The target is a neutral zinc metallopeptidase from Rhodobacterales. Its site combines an exposed strand edge, an acidic patch, a histidine-bearing helix and a hydrophobic surface rich in tryptophan.

Target sequence: MPAPRLPAAHPRPYHGRMTHDPAQATAPDLDLLERLAREAVEGLPDAWRGAASAVLLRVADLPPDEILDEMEIDDPYELTGLYEGIPLTEKSVMDQPMQPDAIWLFRRPILDEWVERGDVTLRELVTHVMIHELAHHFGWSDDDIAAIDPWWE

The starting design is a 68-residue minibinder: RPVLPYRRGDNDDLLRMGKPSPAALFLRIMLRDARAFIRAGRGSPALEAAARRLEAELEAVLERERRQ

Predicted structure:
């Protein structure tokens, strides 16, 4: 029997023991997602925190259609985040200055996954999405390995 | 730089790993990817040294968090 873990309810379900009433909560908004993502960056080891803070953070309700088309993704709810290192306006890439890298978080896909899982907090889920994208940004491509700069020193 | 999607389901293994702190999570991902690259025959002495440094740093983070 998979008992739900409700420790606050087991001894005495007196509502004076809860600091937050779930029935009074409103849906997490874009500002909350942005705050949680920035807090995740603050938790990185010192060696990576500065560089990670330079990556632009963008939040939106849903992925743009041109992103979904480019990635050949039929269901926008499959894309919870995106690392973007090259501008989407490709015809100007060859002649333009380098654009800053950006990480996108998509609110409705993230909240949908959060509800479906039911076993993680929103902070935990946003942290995983954000940190996963950052790790890939600093991660190991052939170019990155050939140009290893020990930023951890 | 490539566009790297984060797709639904990519969290499954990491979320099941005990919900690590942001530092531990970052180090685990970096180490996992380095090891995967090495196993695929794409390693180098520099990458192997980086993997050992990441492993040591992860162990230090986890030990510090255990004392908390």
């Amino acid at each position: 029997m998979p008992a739900p873990r409700l420790p606050a309810a087991h001894p005495r379900p007196y509502h004076g023991r809860m600091t937050h009433d779930p029935a009074q909560a409103t849906a997490p908004d874009l500002d909350l997602l942005e705050r949680l993502a920035r807090e995740a960056v603050e938790g990185l080891p010192d060696a990576w925190r500065g560089a990670a803070s330079a990556v632009l953070l963008r939040v939106a309700d849903l992925p743009p259609d041109e992103i979904l088309d480019e990635m050949e993704i039929d269901d926008p709810y499959e894309l919870t985040g995106l690392y973007e290192g090259i501008p989407l306006t490709e015809k100007s890439v060859m002649d333009q200055p380098m654009q800053p890298d950006a990480i996108w978080l998509f609110r409705r896909p993230i909240l949908d996954e959060w509800v479906e899982r039911g076993d993680v907090t929103l902070r935990e889920l946003v942290t995983h999405v954000m940190i996963h994208e950052l790790a890939h940004h600093f991660g190991w491509s052939d170019d990155d390995i050939a140009a290893i700069d020990p930023w951890w020193e | 730089r490539p566009v790297l999607p984060y797709r639904r389901g990519d969290n499954d293994d990491l979320l099941r790993m005990g919900k690590p702190s942001p530092a531990a999570l970052f180090l685990r991902i970096m180490l996992r990817d380095a090891r995967a690259f090495i196993r695929a025959g794409r390693g180098s002495p520099a990458l192997e040294a980086a993997a050992r440094r990441l492993e040591a740093e992860l162990e230090a983070v986890l030990e510090r968090e255990r004392r908390q």

The binder's N-terminal strand pairs with the target's strand at T80 to Y83, and the following loop and short first helix reach toward target D112 to R117. Its second and third helices cover the hydrophobic surface around target W48, I131 and W140. All structures and effects described here are computed rather than measured, based on how a predictive model rates the interface. Each design is made from the best one so far, the incumbent, and compared with it.

## Design 1: P2R/L4Y/R53Y

In the binder's strand, P2 only grazes target Y83 and G85, while L4 pairs with the Y83 backbone and lies against Y83 and H136. R53, in the third helix, forms a salt bridge with target E153. Predicted affinity increases, and this becomes the incumbent.

R2 adds a backbone hydrogen bond to target G85 and a salt bridge to D144, Y4 keeps the leucine's contacts, and Y53 settles against target W151 and W152. Longer strand pairing and aromatic packing may both help, though their shares cannot be separated.

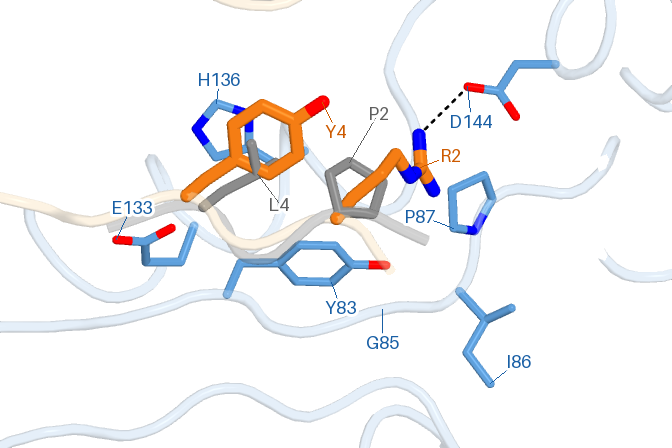
L4Y and P2R, with old side chains gray, new ones orange, and target residues including Y83, G85, H136 and D144 blue. These views use one predicted model apiece and draw its polar contacts as dashes; the description keeps to bonds found in a majority of the models.

## Design 2: N11D/D33M/Y53R

The binder's loop residue N11 hydrogen-bonds to target E113 and R117 and touches L125 and H128. D33, in the second helix, skims target W140, and Y53 rests on target W151 and W152. The swaps are predicted to be tolerated without gain, so the incumbent stays.

D11 now bonds to target H132, M33 reaches target A135, H136 and W140, and R53 keeps only target W152. Gains and losses may cancel.

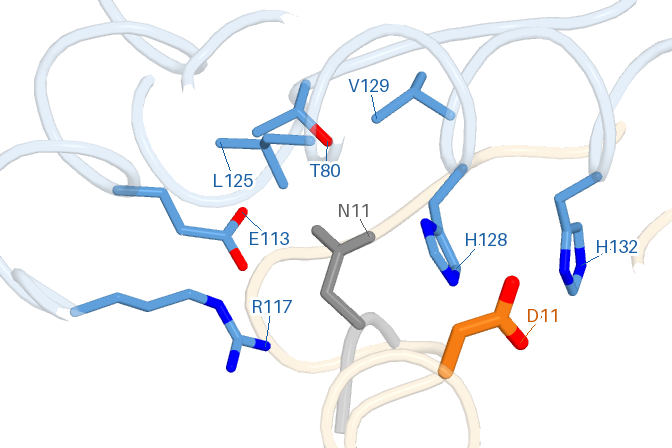
N11D among target E113, R117, H128 and H132.

## Design 3: N11D

This time the only swap is at N11, the partner of target E113 and R117. The design ranks worse. D11 again trades those bonds for one to target H132, and binder L14 loses touch with target H128. A carboxylate may be unwelcome beside the acidic E113, a cost that the other swaps in design 2 apparently offset.

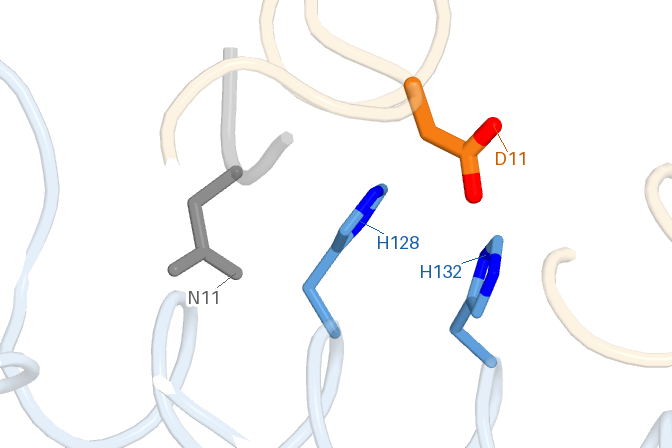
N11D near target H128 and H132, with the old binder laid onto the new pose.

## Design 4: K19T/P22L/A49L

The binder's loop residue K19 forms a salt bridge with target E124 and bonds to the D119 backbone. P22, early in the second helix, nestles among target A40, G43, T127 and I131, while A49 in the third helix has no stable partner. Predicted affinity decreases sharply.

No reliable pose emerges, so there are no new contacts to read. Leucine may overfill the proline's niche, but any of the three swaps could contribute.

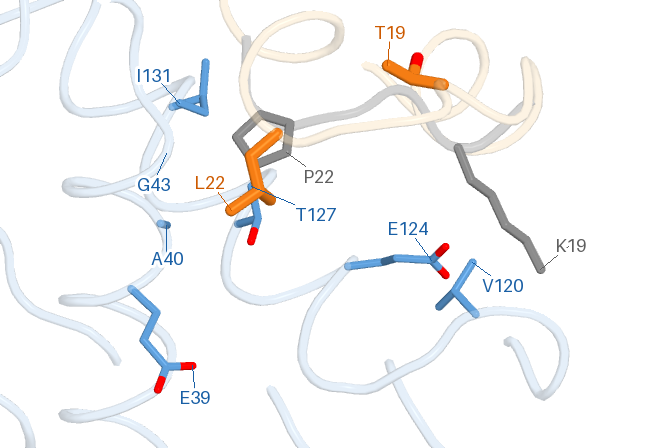
P22L and K19T with target A40, G43, E124, T127 and I131.

## Design 5: R8K/D12L/A34G

The binder's R8, just past the strand, forms salt bridges with target D112 and E116 and bonds to the Y77 and E78 backbones. D12 in the first helix pairs with target R117, and A34 in the second touches target W140. The combination is predicted to be damaging.

K8 keeps both salt bridges but loses target Y77, L12 meets R117 without a charge partnership, and G34 hardly reaches W140. Several small losses probably add up.

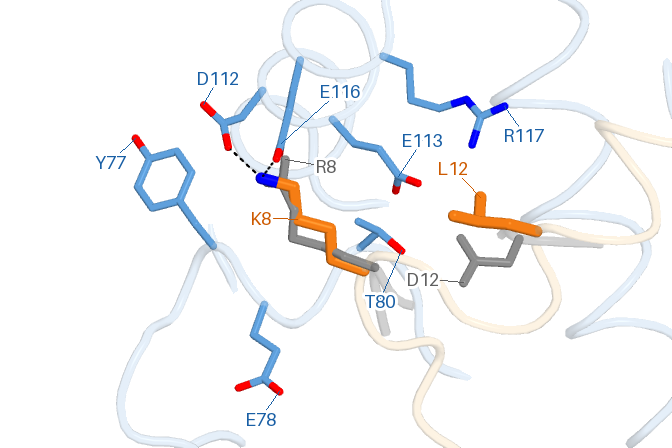
R8K and D12L beside target Y77, E78, D112, E116 and R117.

## Design 6: V3I

V3, in the binder's strand, sits against target M71 and L82. Predicted affinity is essentially unchanged, and the swap is not kept. Isoleucine holds both contacts and also reaches target E84, suggesting room for an extra carbon but little reward for it.

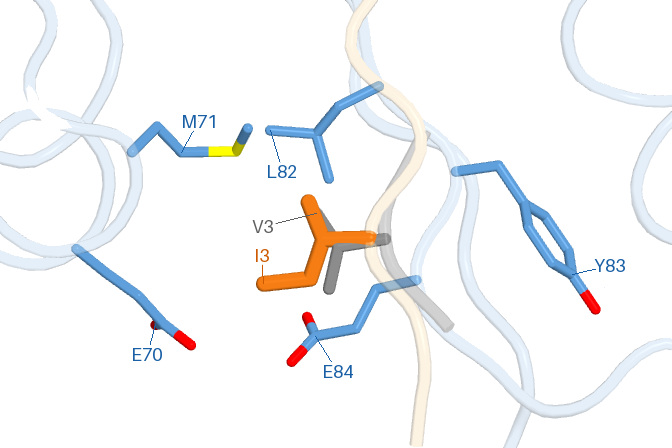
V3I beside target M71, L82 and E84.

## Design 7: Y4S/N11S/F37I

Binder Y4 lies on target Y83 and H136, N11 bonds to target E113 and R117, and F37 in the second helix covers target W140, S141 and I145. The design ranks about level with the incumbent, which stays.

S4 loses H136 but preserves the backbone pairing, S11 still bonds to E113 and R117, and I37 retains only W140. At position 4, the backbone may matter more than the ring.

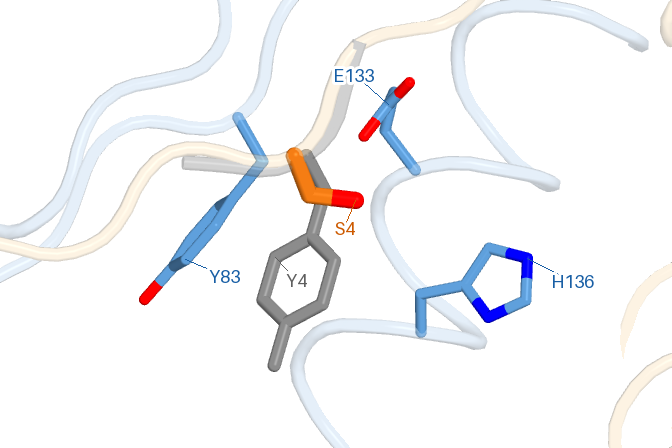
Y4S with target Y83, E133 and H136.

## Design 8: V3I/N11D/K19S

Binder V3 touches target M71 and L82, N11 bonds to target E113 and R117, and K19 engages target D119 and E124. Together the swaps are predicted to be advantageous, and all three enter the incumbent.

I3 keeps the valine's partners, D11 bonds to target H132, and S19 hydrogen-bonds to E124. Binder L15 also gains contact with target R117. Since V3I alone is neutral and N11D alone ranks worse, the benefit presumably comes from K19S or from the combination, perhaps through a resettling of the first helix.

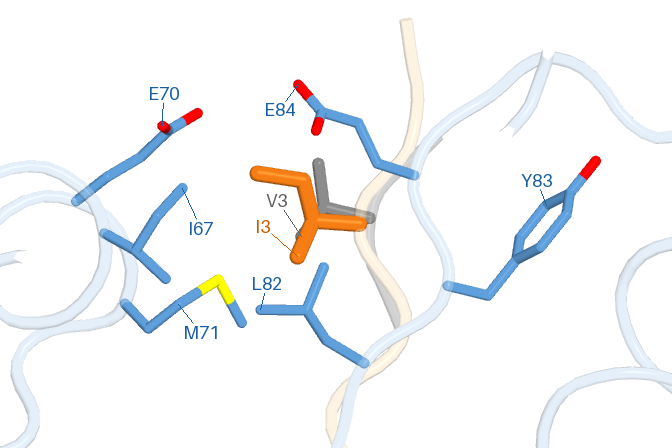
V3I among target I67, M71, L82 and E84.

## Design 9: R7A/R8M/F26M

Binder R7 leans on target I73, and R8 pairs with target D112 and E116. F26, in the second helix, sits among target L44, W48, I131 and F138. This design ranks far worse.

The binder can no longer be placed with confidence. Removing salt bridges and an aromatic anchor at once plausibly weakens two separate parts of the interface, but no single swap can be blamed.

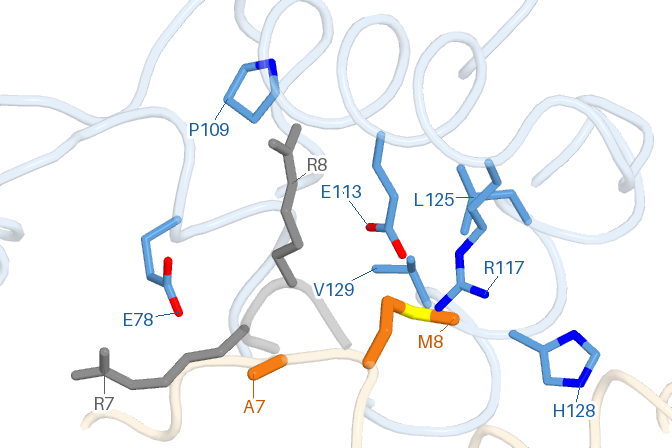
R8M and R7A near target E78, E113 and R117, with the variant laid onto the earlier design's pose.

## Design 10: M30I

M30, in the binder's second helix, contacts target A135, F138 and W140, with a backbone hydrogen bond involving W140. Predicted affinity decreases. Isoleucine retains only A135, probably because its shorter, branched side chain cannot follow methionine's flexible path to the aromatic residues.

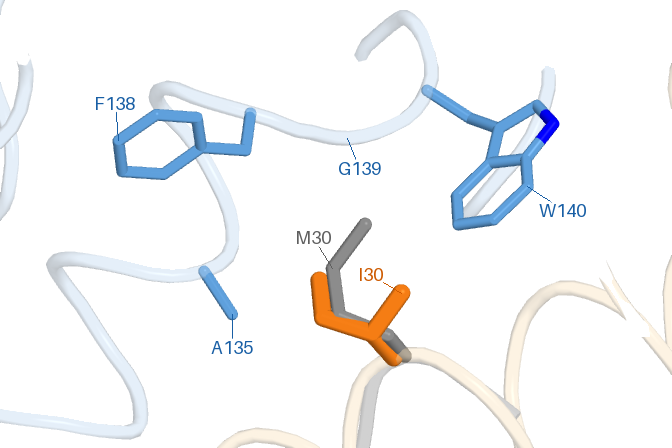
M30I with target A135, F138, G139 and W140.

## Design 11: R8L

Binder R8 bonds to the target's E78 backbone, lies along E113 and pairs with D112 and E116. The swap is predicted to be damaging. Leucine keeps only the E113 contact, which suggests that this acidic patch favors a long, positively charged side chain over hydrophobic bulk.

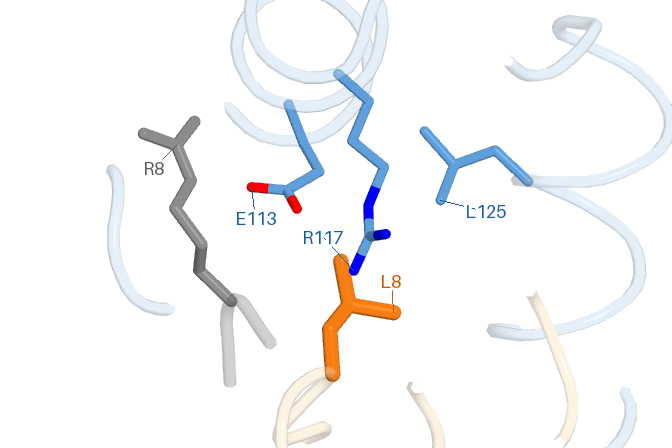
R8L near target E113, R117 and L125, with the old binder laid onto the new pose.

## Design 12: P5A/P22Y/S44A

The binder's strand residue P5 rests on target M71, and P22 fits between target A40, G43, T127 and I131. S44, in a binder loop, makes no lasting contact. There is a large decrease in predicted affinity.

The modelled pose is too uncertain to interpret. As in design 4, a larger residue replaces P22, which makes that position a suspect without isolating it.

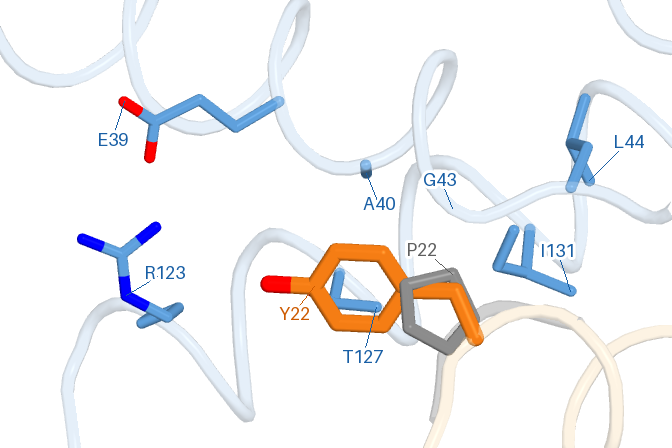
P22Y among target A40, G43, L44, T127 and I131.

## Design 13: L27W

L27, in the binder's second helix, lies against target P45 and W48. The design ranks worse. Tryptophan finds only the same partners, while binder Y53 loses target W48 and binder S19 loses its bond to target E124. The bigger ring may disturb the fit around it.

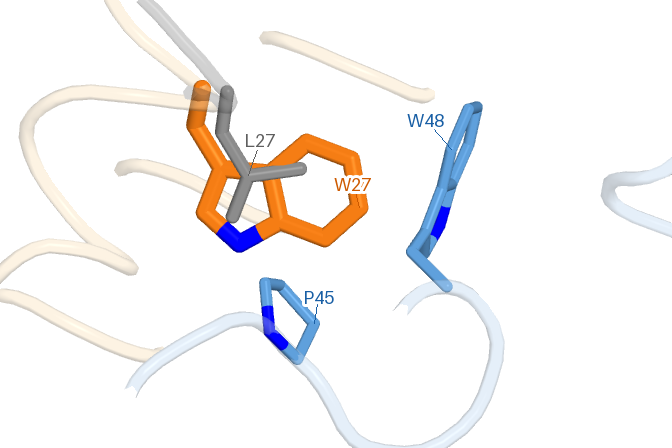
L27W against target P45 and W48.

## Design 14: F37A

In the incumbent, the binder's F37 touches target I145. Predicted affinity increases, and the swap is carried forward. Alanine scarcely reaches I145, and a few contacts along the binder's strand also disappear, so the contacts do not explain the gain. The ring appears dispensable, as design 7 also suggests.

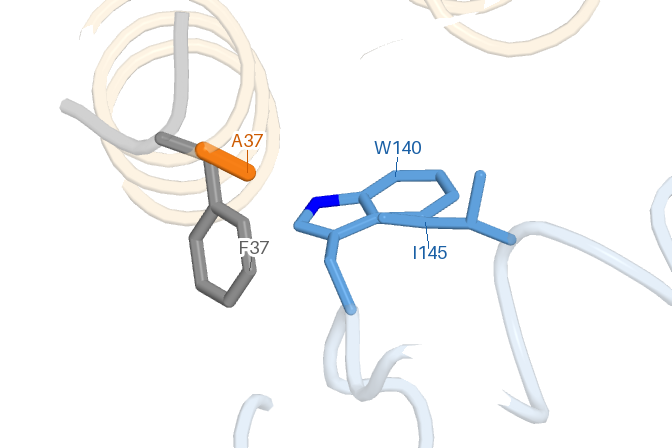
F37A beside target W140 and I145.

## Design 15: P22Y

The only swap is at binder P22, in its niche among target A40, G43, T127 and I131. It is predicted to be severely damaging, and no dependable pose remains.

This swap alone could therefore account for design 12. The niche probably has no room for tyrosine, and perhaps none for leucine, whereas proline is both compact and well suited to the start of a helix.

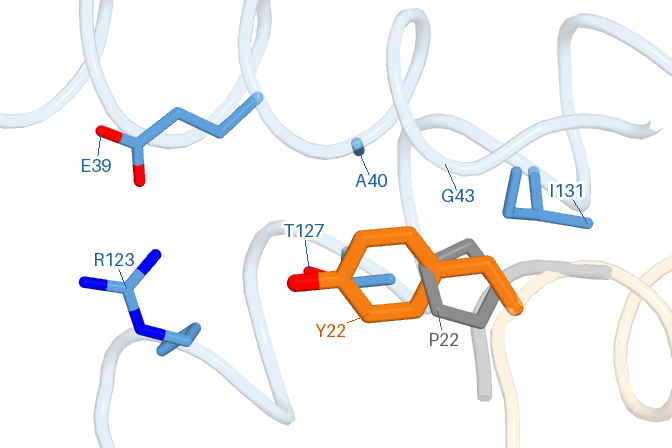
P22Y with target A40, G43, R123, T127 and I131.

## Design 16: L25E

L25, in the binder's second helix, contacts target T127 and I131. The design ranks worse than the incumbent. Glutamate gains a hydrogen bond to target H128 and keeps I131 but loses T127. The new bond probably cannot repay the cost of partly burying a charge against a nonpolar surface.

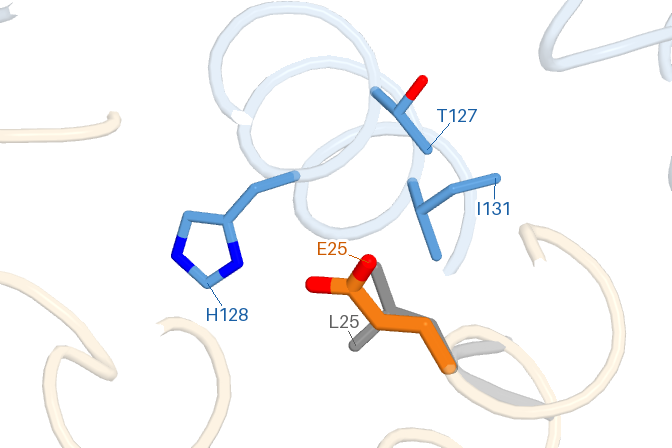
L25E beside target T127, H128 and I131.

## Design 17: D13E

D13, in the binder's first helix, has no consistent contact with the target. The design ranks better and becomes the incumbent. E13 has no steady partner either, so the contacts offer no explanation. Glutamate generally favors helices more than aspartate does, and may stabilize this short one.

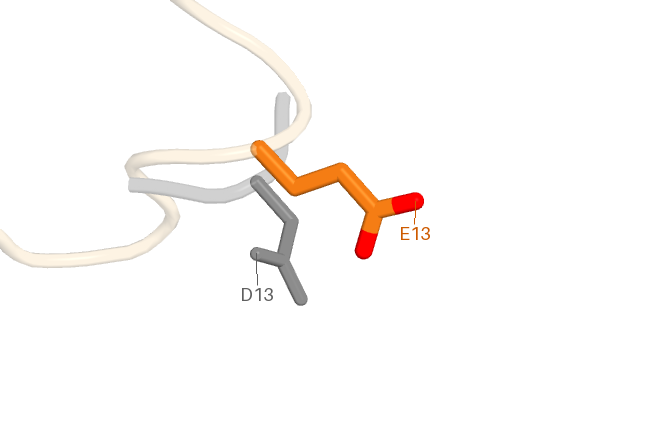
D13E, with no target residue close enough to be drawn.

## What this target wants

The best design is design 17, which ranks far better than the start and has a confidently predicted interface. It carries P2R/V3I/L4Y/N11D/D13E/K19S/F37A/R53Y.

Its sequence: RRIYPYRRGDDDELLRMGSPSPAALFLRIMLRDARAAIRAGRGSPALEAAARYLEAELEAVLERERRQ

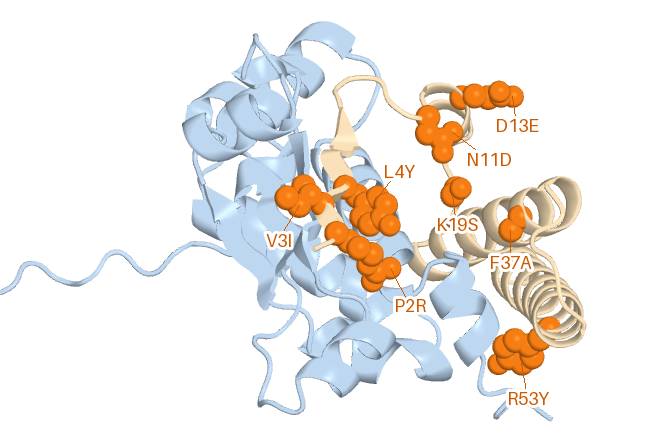
The whole final complex, with the target pale blue, the binder pale orange and side chains that differ from the start as orange spheres.

The predictions favor a binder strand whose positions 2, 4 and 6 pair with the target backbone from T80 to G85, with valine or isoleucine at position 3 against target M71 and L82. Complementary charges flank the pairing: binder R2 meets target D144, R8 meets target D112 and E116, and D12 meets target R117. Of these, only position 8 is tested alone.

Along the binder's second helix, they favor compact proline at 22, leucine at 25 and 27, and flexible methionine at 30. Binder F26 and Y53 supply aromatic packing around target W48, though both are only varied alongside other swaps. Alanine is preferred to phenylalanine at 37 and glutamate to aspartate at 13, while aspartate at 11 does well only in combination.

Above all, the predictions argue against bulk at binder position 22. They also disfavor losing the positive charge at 8, or placing an acid at 25, an oversized ring at 27 or a short branched side chain at 30.